# Side-chain swaps in an antibody Fv against an acetyltransferase

The target is an acetyltransferase from Alphaproteobacteria, possibly a single domain of it: MDNVIIGDGACLSPFVTLTSNIRIGKCFHANLYSYVEHDCTIGDFVTLAPGAKVNGDITIGDNAYIGSGAVIRQGITIGSGATVGMGAVVVRDVPPEATVVGNPAKLLVKNKPESSI

The starting Fv, numbered sequentially along each chain: VH: QVQLVQSGGEVKKPGASVKVSCKASGYDITDSPISWVRQAPGQGLEWMGWIDPETGKTNYEQKFQGRVTMTTDTSTGTAYMELRSLTSDDTAVYYCARNLTFDYDGELVLFMDVWGQGTTVTVSS VL: DIQLTQSPDSLAVSLGERATINCKSSQSLYSELYKLNALAWYQQKPGQPPKLLIYWAKYRFSGVPDRFSGSGSGTDFTLTISSLQAEDVAVYYCQQGYSLPLTFGGGTKVDIK

Folding the sequences together gives this model.
């Protein structure tokens, strides 16, 4: 666990593990039992919910949210502003601002009016 | 660190074949497809085709169909591109590139995030 | 096959000034599923492989300086370098990722005036 650089304002809960060769931007929030494996690059304002599993060689863009117990396969890029749903298993690169859910993770397509969140 | 390391440059005569290697380092080659792209001297980029190392599935651009074979050896983490029946028009730098792959609901979108250093192939009579 | 036309073929820009490169696609690159346009921009310096700058038309790839930005939709796209630096001298290519075969624009050479 070396060569780890974290920007200002990080909040790391108990039992968070960061391994090696990791770069993380500002205001990183990692909850209980989440981890980040080797060679990851994480942007600003990223949140890892409890038990989120960020495997090796992952890139996470700014403002992304990784849901509780989600598992991100090695070598994945998560686009800025993306949301990974609770318990999702991500095996493909996630576009910016997309929401993915399930195992394997699929795009969550909203069919509601423009007032939907 | 993630990188793609290609075999050295080659000089070939018309009618010969060339096989370029591309070794993945720092990641599992089966994680993402590999594209092959060439660039003739002073010219732009030309996509030749793509291979999915996990399945062995290929897709070749039509002008290369029948002359190109793309393969992988997952035990060594190496992709290969063989181009046959070379002409002087095939003189170029040949790149391998790892795809960023967005594949949801059967809709595939591809970009290239990691590139090899390139392999110069010169075809002269 | 989707054709990409870049303009201009070359431009010279003073240090610190704005450079603007256009890419026009023969058909729309907008994906209804992704709600994004399947276009990327690459930088290629002499003797080097291309380097990804922008993907999905407007998103900077990891490690790309803020002075690079992408915009546009449908068939018309723009790469902007807001304050040209010496290290930005290169050829720039657009690439559509919408359908196979993948295709590139013809390139735009950017030099310092």

All structures and changes in binding described here are computed, not measured.

## Step 1: heavy D28W and light Y34W

This variant is predicted to associate with the target far less readily than the starting design, which remains the incumbent. In CDR-H1, W28 packs against target Q74, which D28 only grazes. In CDR-L1, W34 keeps the tyrosine's contacts with target P95 and L107 and adds A98. The larger rings touch more surface, so the contacts do not explain the loss.

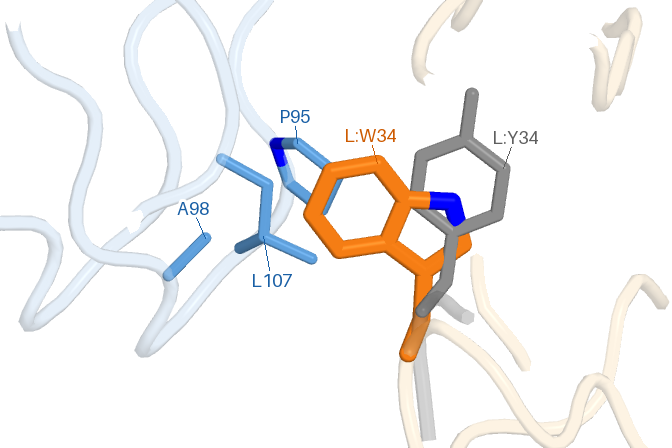
Light Y34W beside target P95, A98 and L107, with the old side chain gray, the new one orange and target residues blue. Only one of the repeated predictions is pictured each time, with dashes for its possible hydrogen bonds; the text goes by what most predictions agree on, which may be fewer bonds.

## Step 2: heavy P33W and heavy F111Y

These swaps leave the predicted interaction about as strong as before, and the incumbent stays. Neither position 33 in CDR-H1 nor 111 in CDR-H3 makes steady contact with the target, before or after, which probably explains the tolerance.

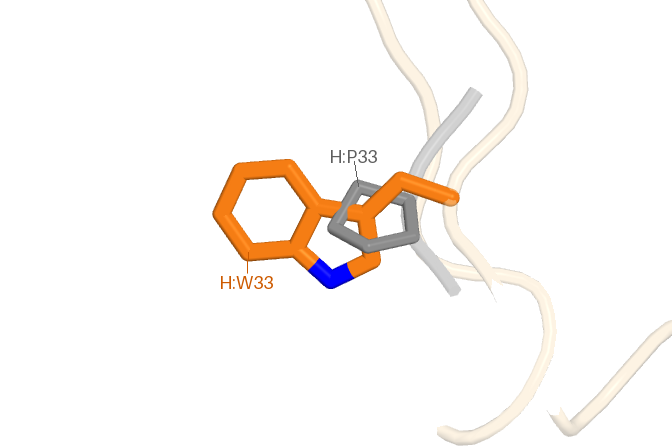
Heavy P33W, with no target residue near enough to draw.

## Step 3: heavy L100R and heavy F102L

The Fv is now expected to bind far less readily, and the pair is dropped. In the incumbent's CDR-H3, L100 rests on target T77, while F102 covers target D93, V94 and P95. The variant cannot be placed reliably, so its contacts are unknown. Introducing a charge at one packing site or shrinking the ring at the other could each be costly.

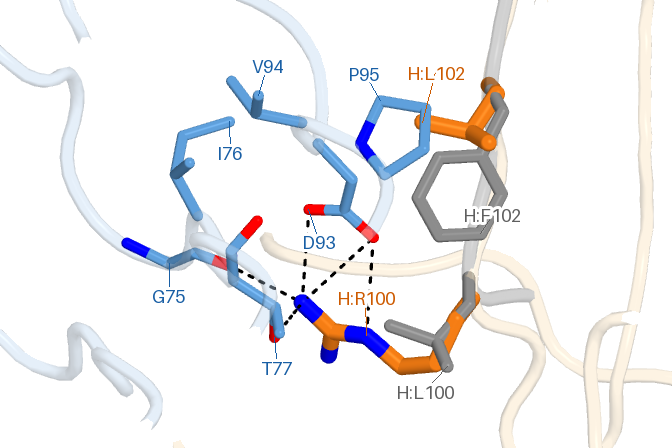
Heavy F102L and L100R near target T77, D93, V94 and P95.

## Step 4: light Y34L and light L36Y

Predicted binding strength is far lower than the incumbent's, so neither CDR-L1 swap is kept. Y36 improves on the leucine's glancing contact, packing on target P95 and P96 and hydrogen-bonding to the P96 backbone. However, L34 loses P95 and only brushes L107. Heavy Y104 also shifts toward P95, giving up its bond to the target R92 backbone and its packing on D93 and V100. Moving the aromatic ring along this loop may unsettle its neighbors.

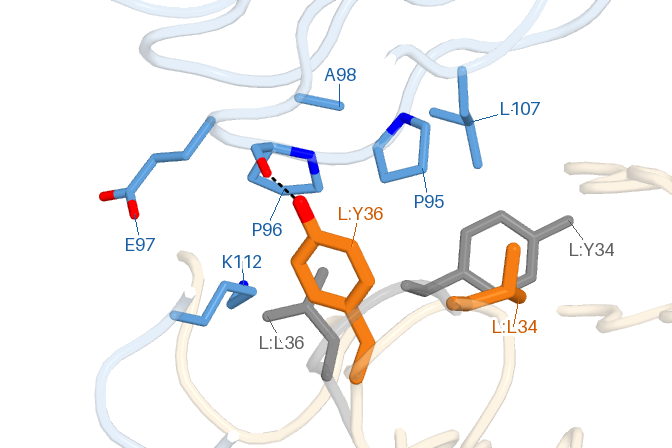
Light L36Y and Y34L near target P95, P96 and L107.

## Step 5: light Y55V and light S62N

Should these swaps be adopted, the target would be held more weakly according to the prediction, so the incumbent stands. Framework residue Y55 packs on target P96, a contact the shorter valine loses. In CDR-L2, N62 settles against target T59, which serine hardly reaches, and light L36 picks up P96. These gains apparently cannot replace a flat ring against a proline.

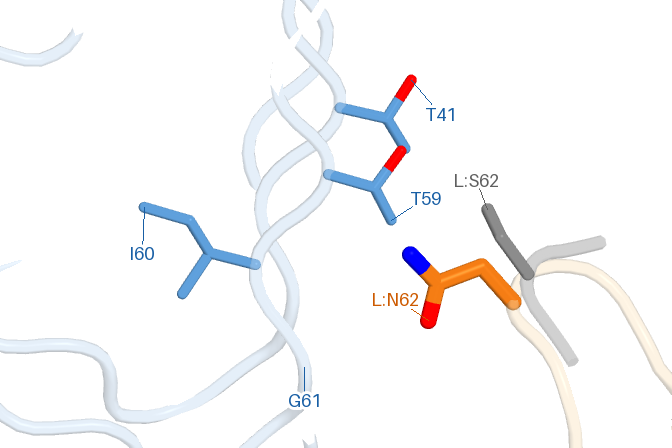
Light S62N near target T41 and T59.

## Step 6: heavy L100N and light Y59I

Modelled binding deteriorates sharply, and the pair is discarded. The swaps replace the leucine on target T77 with a polar amide and remove the CDR-L2 ring lying on target P96 and E97. No trustworthy pose emerges. Both replacements of L100 have ended this way, suggesting a need for nonpolar packing there, although each came with another swap.

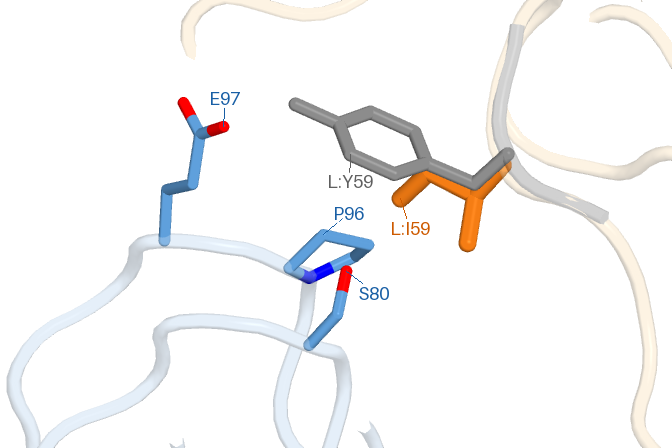
Light Y59I, overlaid on the earlier design's pose, near target S80, P96 and E97.

## Step 7: heavy D31S and heavy D113G

This variant is predicted to associate more readily and becomes the incumbent. In CDR-H1, S31 still packs on target Q74 but gives up the hydrogen bonds that D31 makes with R73 and Q74. Other heavy residues step in: D28 hydrogen-bonds to Q74, E54 forms a salt bridge with R73, and Y27 packs on target D57. Position 113 in CDR-H3 has no lasting target contact in either form.

Removing these negative charges may let the loops settle into better pairings, but the credit cannot be divided between the swaps.

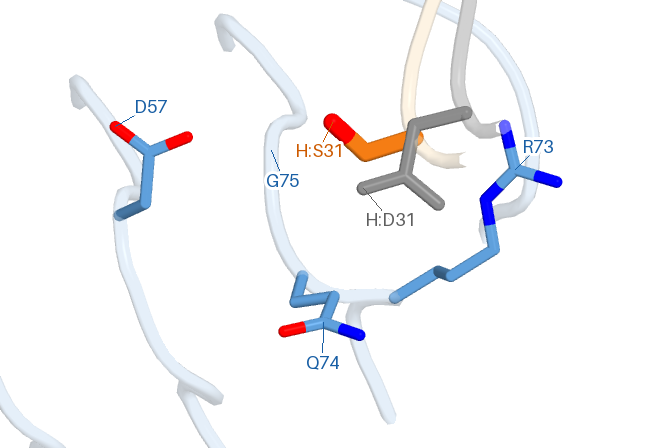
Heavy D31S near target D57, R73, Q74 and G75.

## Step 8: heavy D28T and heavy P33Y

Relative to the incumbent, these CDR-H1 swaps strengthen the predicted interaction, and both are carried forward. T28 loses the aspartate's hydrogen bond and only skims target Q74, while Y33 just reaches target R92. Heavy S31 moves its packing from Q74 to R73. Hydrogen bonds from heavy R98 to the target G75 backbone and from the heavy D103 backbone to R92 disappear. The contacts offer no clear reason for the gain.

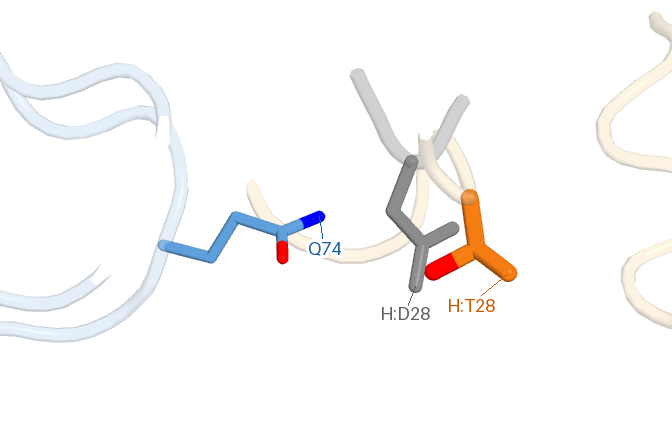
Heavy D28T beside target Q74.

## Step 9: heavy T101Y and light Y59N

The Fv is now predicted to bind far less readily, and the incumbent is retained. In CDR-H3, Y101 preserves the backbone hydrogen bonds to target D93 and packs on R92, while heavy D103 loses its own packing there. Light N59 still touches target P96 but loses the tyrosine's packing and hydrogen bond with E97. Together with step 6, this suggests that light 59 needs a long aromatic side chain, though Y101 may share the blame.

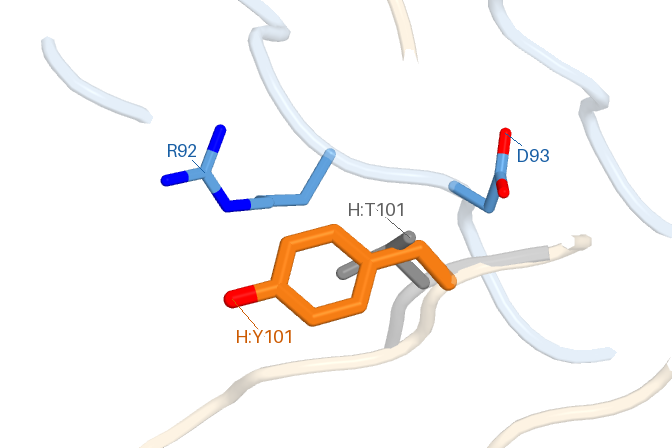
Heavy T101Y beside target R92 and D93.

## Step 10: heavy Y27Q and heavy T101R

Predicted binding strength seems level with the incumbent's, so nothing is carried forward. In CDR-H1, Q27 keeps the tyrosine's hydrogen bond and packing with target H38 but loses Q74. R101 packs on target R92, bringing like charges close, yet its backbone still bonds to D93. Those bonds persist with threonine, tyrosine and arginine, suggesting that this position contributes mainly through its main chain.

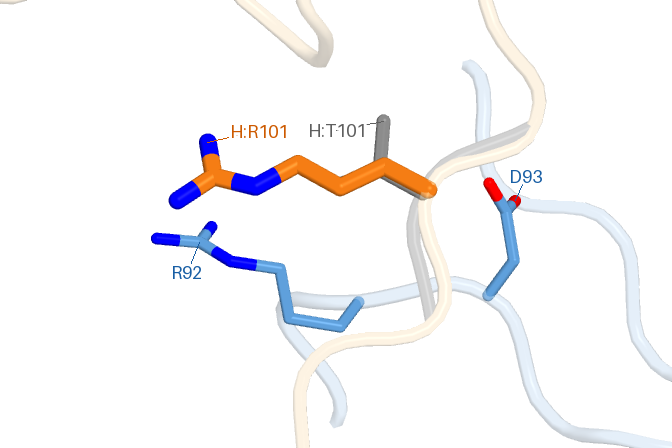
Heavy T101R beside target R92 and D93.

## Step 11: heavy Y104V and light Y34E

With these swaps, the target is expected to be held far more weakly, and they are set aside. Y104 in CDR-H3 packs against target R92, D93, V100, K106 and L107 and hydrogen-bonds to the R92 and D93 backbone. Valine keeps none of this. Heavy D103 also trades its salt bridge with R92 for one with K106. Light E34 still touches P95 and L107, but brings a charge to a nonpolar patch. The vacated Y104 site is a likely cause, and E34 may add to it.

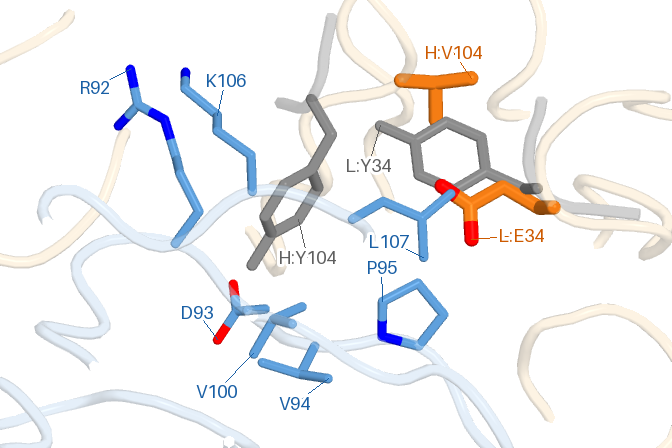
Heavy Y104V and light Y34E near target R92, P95, V100, K106 and L107.

## Step 12: heavy R98K and heavy Y104F

Modelled binding holds about steady, and the incumbent stays. At the base of CDR-H3, K98 maintains the salt bridge with target D57 and adds a hydrogen bond to the G75 backbone. F104, lacking the hydroxyl, loses the hydrogen bonds and the D93 contact but still packs on R92, V100, K106 and L107. The ring therefore seems more important than the hydroxyl, unless gains such as the lysine's mask a cost.

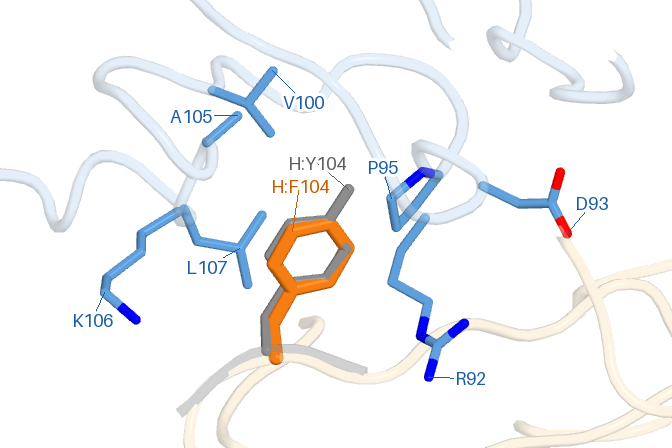
Heavy Y104F near target R92, D93, V100, K106 and L107.

## Step 13: heavy Y27E and heavy F102W

This variant is predicted to associate far less readily and is not kept. E27 hydrogen-bonds to target Q74 but abandons H38, which both tyrosine and glutamine engage. Its charge may also sit poorly near target D57. W102 touches the same D93, V94 and P95 as phenylalanine, but light W56 loses P95, perhaps crowded out by the larger ring. Either swap could be responsible.

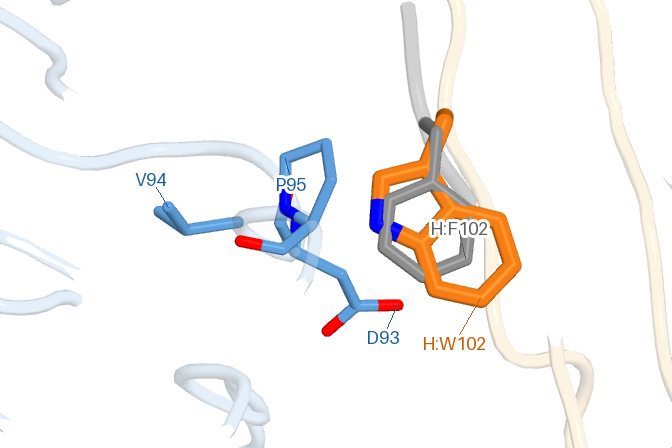
Heavy F102W against target D93, V94 and P95.

## Step 14: heavy Y104R and light F61G

These swaps make the predicted interaction far weaker, leaving the incumbent in place. The variant has no dependable pose. Arginine at 104 would bring a positive charge between target R92 and K106, where an aromatic ring fits well. F61 in CDR-L2 only grazes target T77, which makes R104 the likelier cause, although glycine could also loosen its loop.

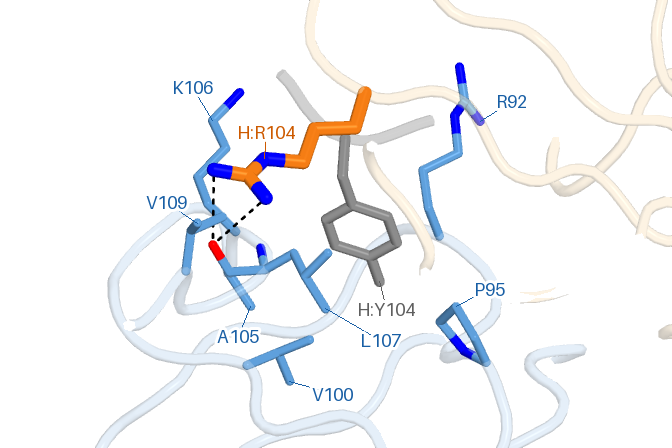
Heavy Y104R near target R92, V100, K106 and L107.

## What the predictions favor

The best design comes from step 8 and carries heavy D28T, D31S, P33Y and D113G. It has a confidently modelled interface and is predicted to bind far better than the start: VH: QVQLVQSGGEVKKPGASVKVSCKASGYTITSSYISWVRQAPGQGLEWMGWIDPETGKTNYEQKFQGRVTMTTDTSTGTAYMELRSLTSDDTAVYYCARNLTFDYDGELVLFMGVWGQGTTVTVSS VL: DIQLTQSPDSLAVSLGERATINCKSSQSLYSELYKLNALAWYQQKPGQPPKLLIYWAKYRFSGVPDRFSGSGSGTDFTLTISSLQAEDVAVYYCQQGYSLPLTFGGGTKVDIK

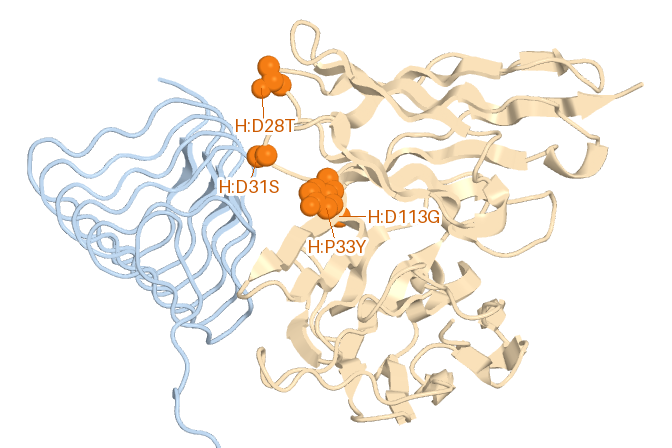
The whole final complex, with the target pale blue, the Fv pale orange and the side chains that differ from the start as orange spheres.

Because all swaps came in pairs, preferences at single positions are inferences. The predictions favor aromatic packing along target R92 to E97 and nearby V100, K106 and L107. Heavy 104 suits tyrosine or phenylalanine, and heavy 102 phenylalanine. Light Y34, Y55, W56 and Y59 cover target P95 and P96, while light L33 meets L107. Heavy 100 appears to need a nonpolar side chain against T77, and heavy 101 a backbone placed to bond with D93.

The favored charge pairings are arginine or lysine at heavy 98 for target D57, heavy E54 for R73, and heavy D103 for R92. Heavy 27 suits a neutral hydrogen-bonding partner for target H38. The predicted gains come around this core, with small neutral residues at heavy 28, 31 and 113 alongside tyrosine at 33.

The predictions argue against replacing the core rings with smaller or charged side chains, enlarging heavy F102 or light Y34 to tryptophan, and putting polar groups at heavy 100 or an acid at heavy 27.